Researcher: The target is a phage tail assembly chaperone from an unclassified Pseudomonas, possibly just one domain of it. The site spans helices, strands and loops, and the design is an 87-residue helical minibinder.

Target sequence: MAKYLVLNDAREVVTQLIKGVHEILPNAVQIDDHRWYEVTQDNSCVWHLSEFGELTQRPKAVVDDGQLPSEFEREWRNQAVASTEWLVTRHRDEQGLDRPTTLTTEQFAELLTYRQALREWPQSPDFPSHEHRPPAPAWIADQTE

Starting binder: GFERQERYLERIVEEFQRLRREFLREAEKLDSEDAYWRLFIRYSKKLANAIREIVKEDEKDRNFFLNFFLSAFAEFFLRFLKEKAAR

Computed backbone of the complex, before any changes:
């Protein structure tokens, strides 16, 4: 079965595909079985595939350069903010239609506070440490769109 | 070096493709996102059970294939949901 790697703009492996299982994206690169298994079974590093087909390992944690962790943490923050937008929209629509709101006034205030903490997260001295991320309100996990 | 894994892979791919086809056939009879999610959970369990039957004695290989194919099935399902919403 034909096997593929998907690369980001830095030519780092982001995922692995098999023809007949996944949709093969236009940017996927076909690779031999042995190297496909080698990449797939070792998650301890970042794999890089050169333009000439050379496969090398890169460390995940280059501590002296926080640039890459900050980029991933900013993206996490962007997605966290975006993932809560529907709750704001629902609440505002319910108020505009003079209907009982699904969230209580307290819950909505917690939501807005959380979203503001997320927007400010990249300016925190604790950024990009995952353990210091703004805590989500506990009730958010119970909400379904 | 990976001849055993490749033999497992071939058998699991056949089951994955079969279960995906059956999922789509059953999903044609449904008309709600809630029903699609229930169907997805049921077929994910079927896939997991098929993988456990194929890879009975090698826990490390079994966990690898479970994680890989359950993720692939979830990715397929999310695309299926997007296509249904676009219609």
């Amino acid at each position: 079965m034909a096997k593929y790697l998907v690369l980001n703009d830095a030519r780092e492996v982001v995922t692995q595909l098999i023809k007949g299982v996944h949709e093969i994206l236009p940017n996927a690169v076909q690779i031999d079985d042995h190297r496909w298994y080698e990449v797939t079974q070792d998650n301890s590093c970042v794999w890089h595939l050169s333009e000439f087909g050379e496969l090398t390992q890169r460390p995940k944690a280059v501590v002296d350069d926080g640039q890459l962790p900050s980029e991933f943490e900013r993206e996490w923050r962007n997605q966290a903010v975006a993932s809560t937008e529907w709750l704001v929209t629902r609440h505002r629509d319910e108020q505009g239609l003079d209907r009982p709101t699904t969230l209580t006034t307290e819950q909505f205030a917690e939501l807005l506070t959380y979203r503001q903490a997320l927007r400010e997260w990249p300016q925190s001295p604790d950024f990009p440490s995952h353990e210091h991320r703004p805590p989500a309100p506990a009730w958010i996990a119970d909400q379904t769109e | 070096g990976f001849e055993r894994q490749e033999r497992y892979l071939e058998r699991i791919v056949e089951e994955f493709q079969r279960l995906r086809r059956e999922f789509l056939r059953e999903a044609e009879k449904l008309d709600s996102e809630d029903a699609y999610w229930r169907l997805f959970i049921r077929y994910s369990k079927k896939l997991a059970n098929a993988i456990r039957e194929i890879v009975k004695e090698d826990e490390k290989d079994r966990n690898f294939f479970l994680n890989f194919f359950l993720s692939a099935f979830a990715e397929f399902f999310l695309r299926f949901l997007k296509e249904k919403a676009a219609r």

Modeller: Every structure and outcome here comes from a computer prediction, with nothing measured in a lab. Each candidate is built on the best design so far, the incumbent, and ranked against it.

Researcher: The first candidate has F to V at position 16 in helix 1, with F to W at 69 and R to K at 79 in helix 3. Both phenylalanines touch target V21, and the arginine forms a salt bridge with target E23. How do these mutations change affinity?

Modeller: They are predicted to lower it sharply, so the incumbent stays. No reliable pose emerges. Disturbed packing around target V21 is plausible, but no single mutation can be blamed.

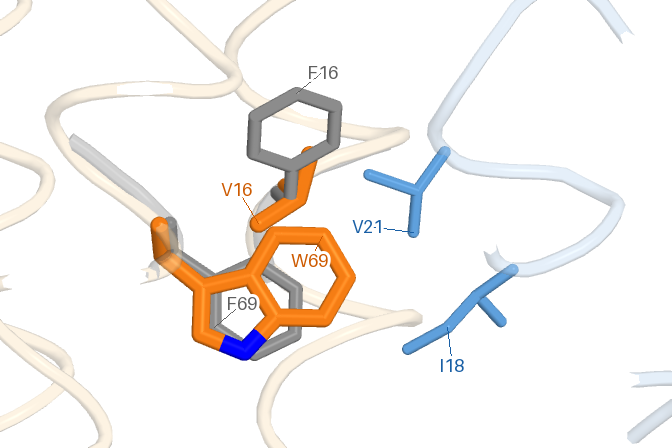
F69W and F16V on the earlier pose near target I18 and V21, with old side chains gray, new ones orange and target residues blue. The close-ups each come from a single predicted structure, whose polar contacts are dashed; some don't hold up in repeat predictions, and the text doesn't count them.

Researcher: In which direction does F to Y at position 16, against target V21, push binding?

Modeller: Predicted binding stays put, and F16 remains. Tyrosine also rests on target V21, suggesting that the ring does the work and the hydroxyl adds little.

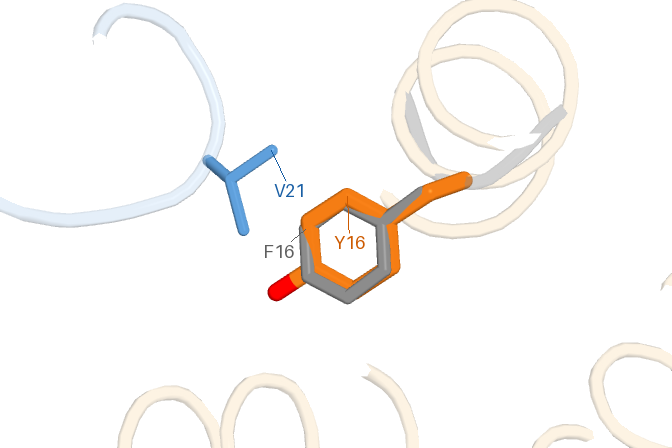
F16Y beside target V21.

Researcher: Binder F68, in helix 3, sits among target Q16, I18, H22 and W36. Does F to H at position 68 favour binding or disfavour it?

Modeller: It disfavours modelled binding. Histidine hydrogen-bonds to the backbone of target Q16 and still touches H22, but loses I18 and W36. A smaller, polar ring probably covers those hydrophobic side chains poorly.

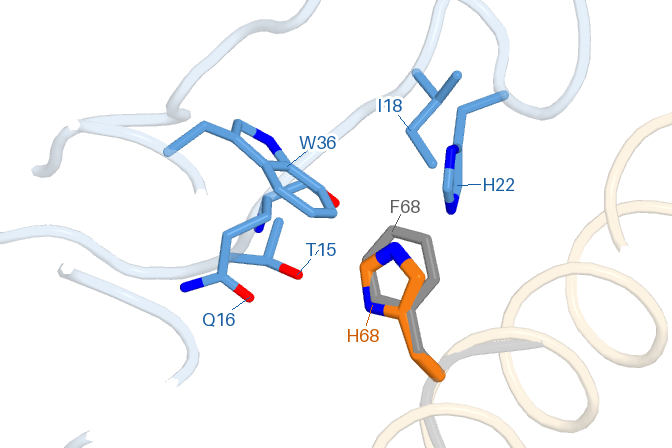
F68H among target Q16, I18, H22 and W36.

Researcher: Binder F2, in helix 1, leans on target H34 and Y37. With F to E at position 2, would you call the binder stronger or weaker?

Modeller: Neither; the prediction is comparable, so F2 stays. Glutamate keeps both contacts and hydrogen-bonds to target H34, which may compensate for the lost ring.

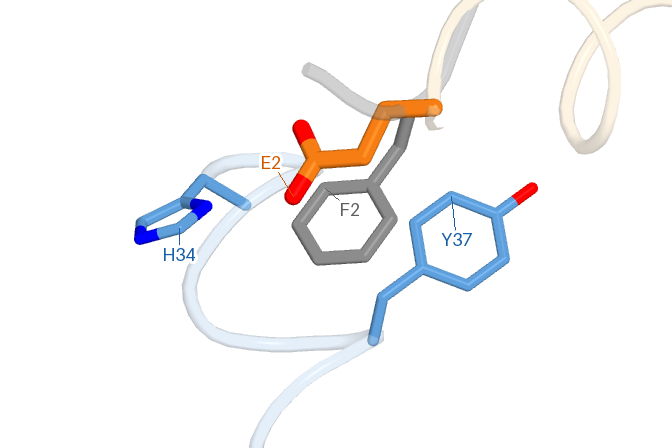
F2E beside target H34 and Y37.

Researcher: Take F to I at position 2, L to E at 9 and F to W at 69. The old residues touch target H34 and Y37, M1 and I18, and V21, respectively. How does affinity change?

Modeller: It is expected to fall steeply, with no dependable pose. Burying a charge against target M1 and I18 could be costly, though the other mutations may contribute.

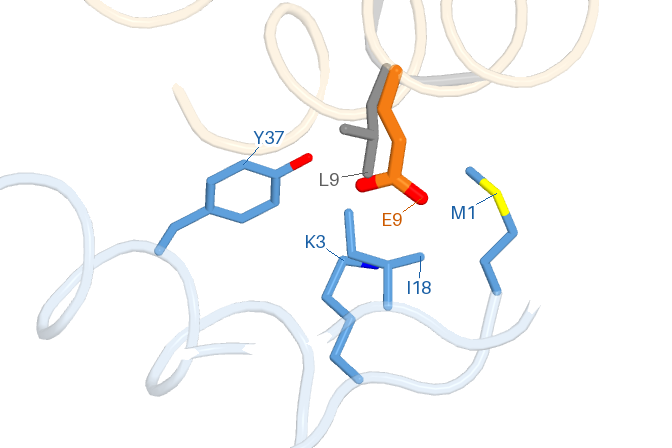
L9E on the earlier pose near target M1, K3, I18 and Y37.

Researcher: Binder E6, in helix 1, forms a salt bridge with target K3 and hydrogen bonds with Y37, close to the like-charged D33. Which way does E to Y at position 6 push binding?

Modeller: Downward, by prediction. Tyrosine lies against target D33 and Y37 and hydrogen-bonds to the H34 backbone. Losing the salt bridge seems to outweigh those gains.

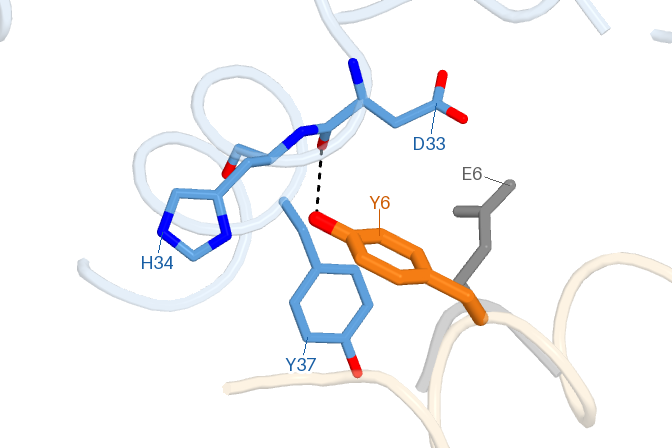
E6Y beside target D33, H34 and Y37.

Researcher: Consider L to M at position 9, F to A at 69 and A to G at 72. The originals contact target M1 and I18, V21, and H22, respectively. Does the combination favour binding?

Modeller: The model disfavours it and cannot place the binder reliably. Alanine and glycine remove packing surface, and glycine may loosen helix 3, but the effects cannot be separated.

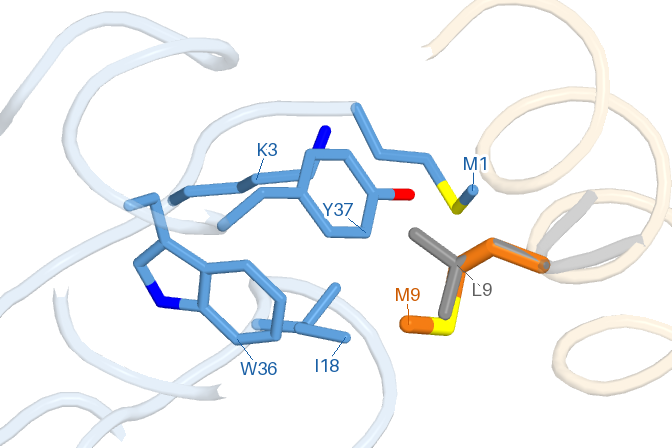
L9M on the earlier pose near target M1, I18 and W36.

Researcher: Would E to D at position 6, shortening the partner of target K3, make a stronger or weaker binder?

Modeller: A weaker one, as computed. The pose shifts, and aspartate hydrogen-bonds to target Y37 but loses K3 while staying near D33. Both replacements at this position lose the salt bridge, so reach probably matters alongside charge.

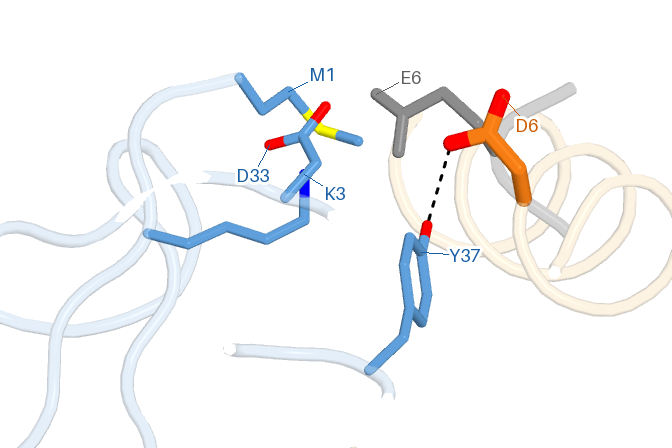
E6D near target K3, D33 and Y37.

Researcher: Next come F to W at position 16, A to L at 72 and E to P at 75. Binder F16 touches target V21, while A72 meets target H22 and E75 only grazes it. What happens to affinity?

Modeller: Predicted affinity drops. Both larger residues touch target V21 and leucine keeps H22, but the pose shifts and binder R20 loses its hydrogen bonds to the target backbone. Proline makes no lasting contact and may distort helix 3; crowding is another possibility.

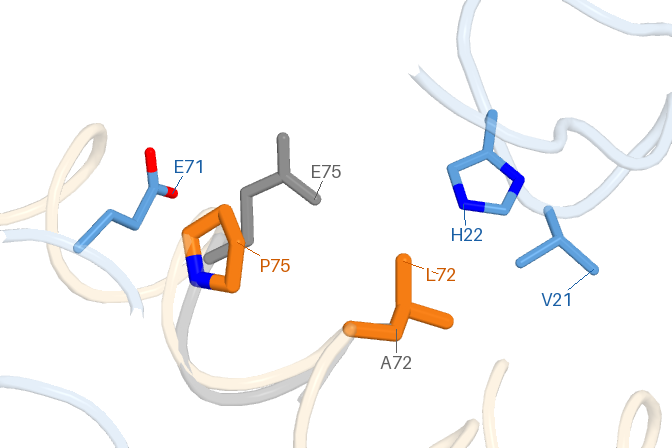
A72L and E75P near target V21, H22 and E71.

Researcher: In which direction does L to F at position 9 push binding, given that this helix 1 leucine nestles against target M1 and I18?

Modeller: Downward in the model, with no trustworthy pose to inspect. Both residues are hydrophobic, so the rigid, larger ring may simply fit poorly.

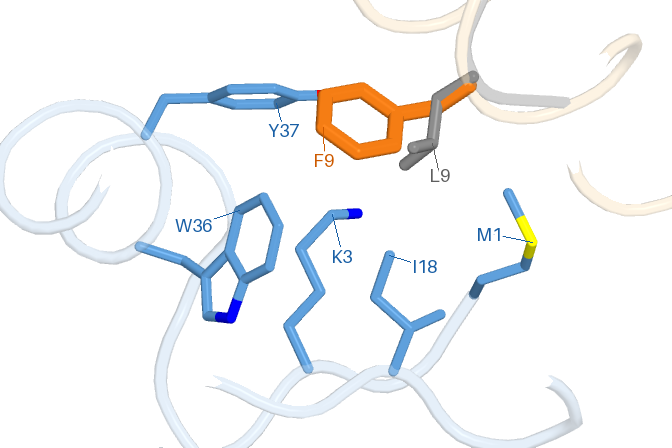
L9F on the earlier pose near target M1, I18 and W36.

Researcher: Binder A48, in helix 2, has no persistent target contact. Does A to E at position 48 favour binding or disfavour it?

Modeller: It favours predicted binding, and this candidate becomes the incumbent. Glutamate makes no persistent contact either, but binder I41, F64 and N67 gain packing against target Q79, W36 and E131, respectively. The effect looks indirect, and the contacts do not reveal its cause.

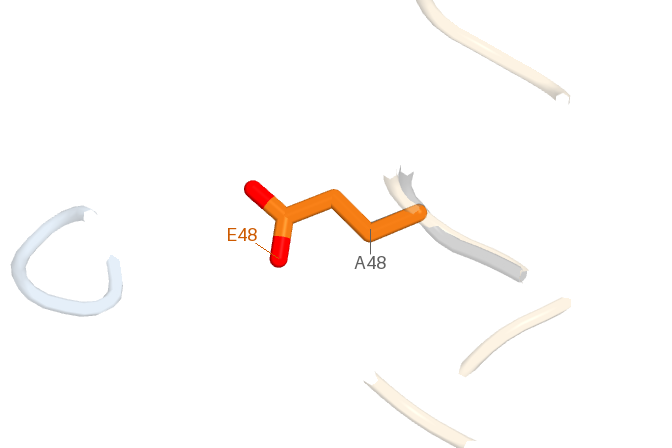
A48E, with no target residue close enough to draw.

Researcher: Now take Q to E at position 5, F to W at 68 and A to R at 74. The glutamine touches target Y37, the phenylalanine the target patch around I18 and W36, and the alanine target F72. Stronger or weaker?

Modeller: Much weaker by prediction, without a credible pose. Tryptophan could overfill its patch, or the new charges could disrupt packing; none is isolated here.

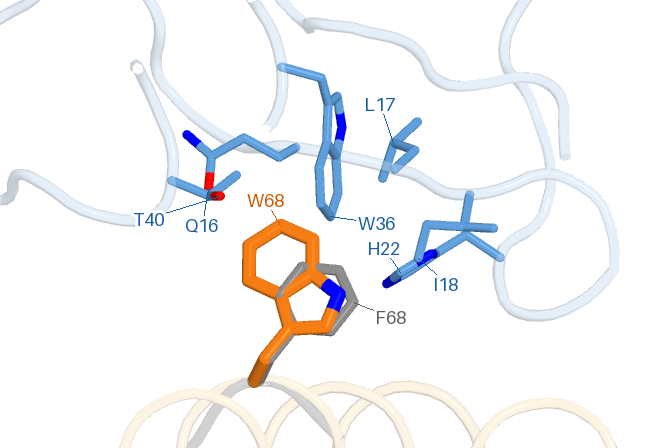
F68W on the earlier pose near target Q16, I18, H22 and W36.

Researcher: Binder S71, in helix 3, just brushes target H130. How does S to H at position 71 change affinity?

Modeller: It probably leaves modelled affinity unchanged, so serine stays. Histidine rests against target H130 and makes a backbone hydrogen bond to it, but extra contact need not bring a net gain.

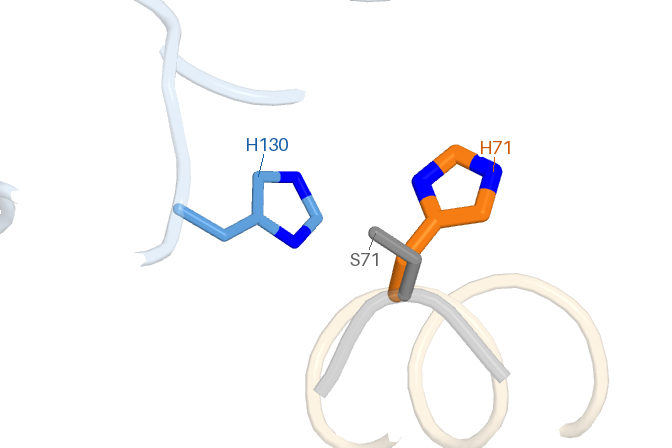
S71H beside target H130.

Researcher: Binder Q17, in helix 1, hydrogen-bonds to the backbone of target G20. Where does Q to N at position 17 push binding?

Modeller: Nowhere appreciable in the prediction, and Q17 is retained. The shorter amide hardly reaches target G20, suggesting that this bond contributes little.

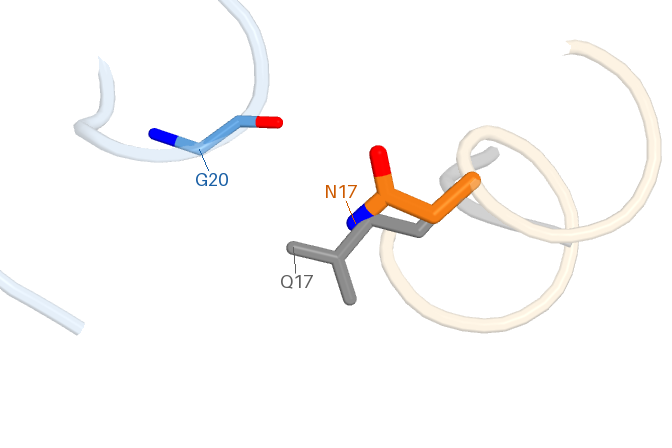
Q17N beside target G20.

Researcher: Binder K45, in helix 2, lies against target A136. Does K to M at position 45 favour binding?

Modeller: It does in the model, and M45 joins E48 in the incumbent. Methionine contacts target Y114 and I140 as well as A136, while binder N49 gains contact with target A138. A flexible, uncharged chain likely suits this hydrophobic patch better than lysine.

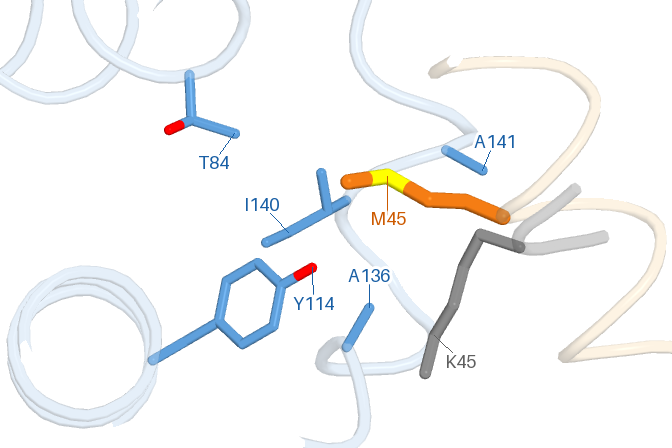
K45M among target Y114, A136 and I140.

Researcher: Binder R20, in helix 1, hydrogen-bonds to the backbone of target G20 and V21. Would R to Q at position 20 give a stronger or weaker binder?

Modeller: Weaker is the prediction. Glutamine only skims those residues, probably lacking the reach that lets arginine donate hydrogen bonds to this loop.

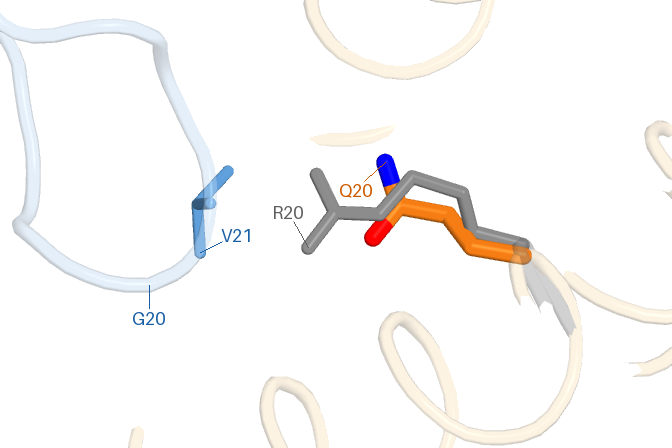
R20Q beside target G20 and V21.

Researcher: Consider Q to F at position 5, F to Y at 16 and V to A at 55. In helix 1, Q5 has packing and a backbone hydrogen bond with target Y37, and F16 touches target V21. Binder V55, in helix 2, has no regular target contact. How does affinity respond?

Modeller: Computed affinity rises, and all three enter the incumbent. Binder F5 spreads over target W36, Y37 and T40, although binder E6 loses hydrogen bonds to target M1 and Y37. Binder Y16 keeps the old contact, and A55 gains none. Since Y16 alone made little difference earlier, aromatic packing by F5 is a likely explanation, but no candidate isolates it.

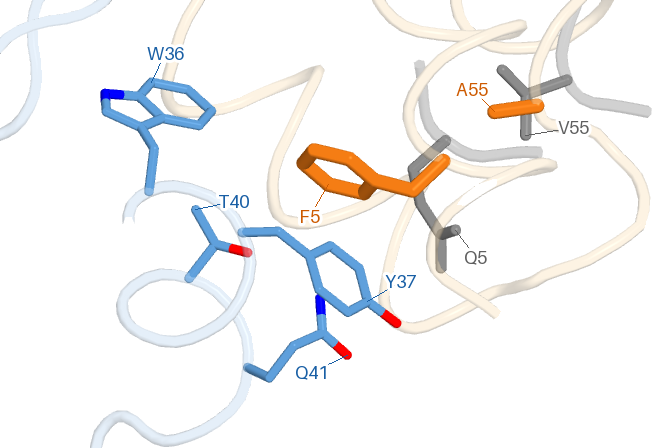
Q5F and V55A, with target W36, Y37, T40 and Q41.

Researcher: Binder F40, in helix 2, meets target F72. In which direction does F to W at position 40 push binding?

Modeller: Predicted binding holds level, so F40 stays. Tryptophan also reaches target W76, but binder L9 loses contact with target W36, perhaps offsetting the gain.

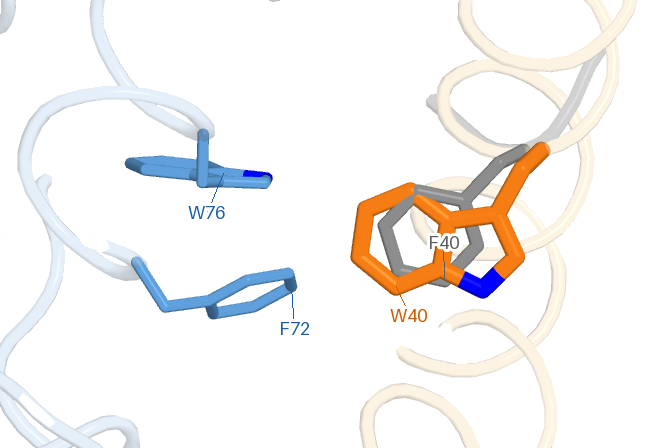
F40W beside target F72 and W76.

Researcher: Which design ranks best overall?

Modeller: The one carrying F5, Y16, M45, E48 and A55. It is predicted to bind far better than the start, with a confidently modelled interface.

Its sequence: GFERFERYLERIVEEYQRLRREFLREAEKLDSEDAYWRLFIRYSMKLENAIREIAKEDEKDRNFFLNFFLSAFAEFFLRFLKEKAAR

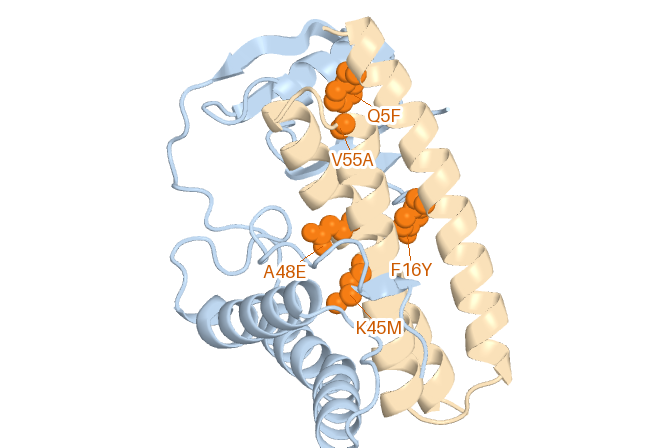
The final complex, with the target pale blue, the binder pale orange and side chains that differ from the start as orange spheres.

Researcher: What does this target want from a binder?

Modeller: The predictions favour well-fitted hydrophobic side chains: leucine at binder position 9 and phenylalanine at 68 against target I18 and W36, methionine at 45 against target Y114, A136 and I140, and probably phenylalanine at 5 against target W36 and Y37. Target V21 is covered by binder F69 and either phenylalanine or tyrosine at 16. Binder W37, F40 and I41 cover the target helix bearing F72 and W76, though their individual worth is unknown.

Among polar residues, they favour long side chains: glutamate at 6 for target K3, and arginine at 20 for the backbone of target G20 and V21. Glutamate at 48 also helps, apparently indirectly. They argue against shortening binder residues 6 or 20, putting tyrosine at 6, phenylalanine at 9 or histidine at 68, and, less certainly, placing tryptophan at 69 or proline or glycine in helix 3.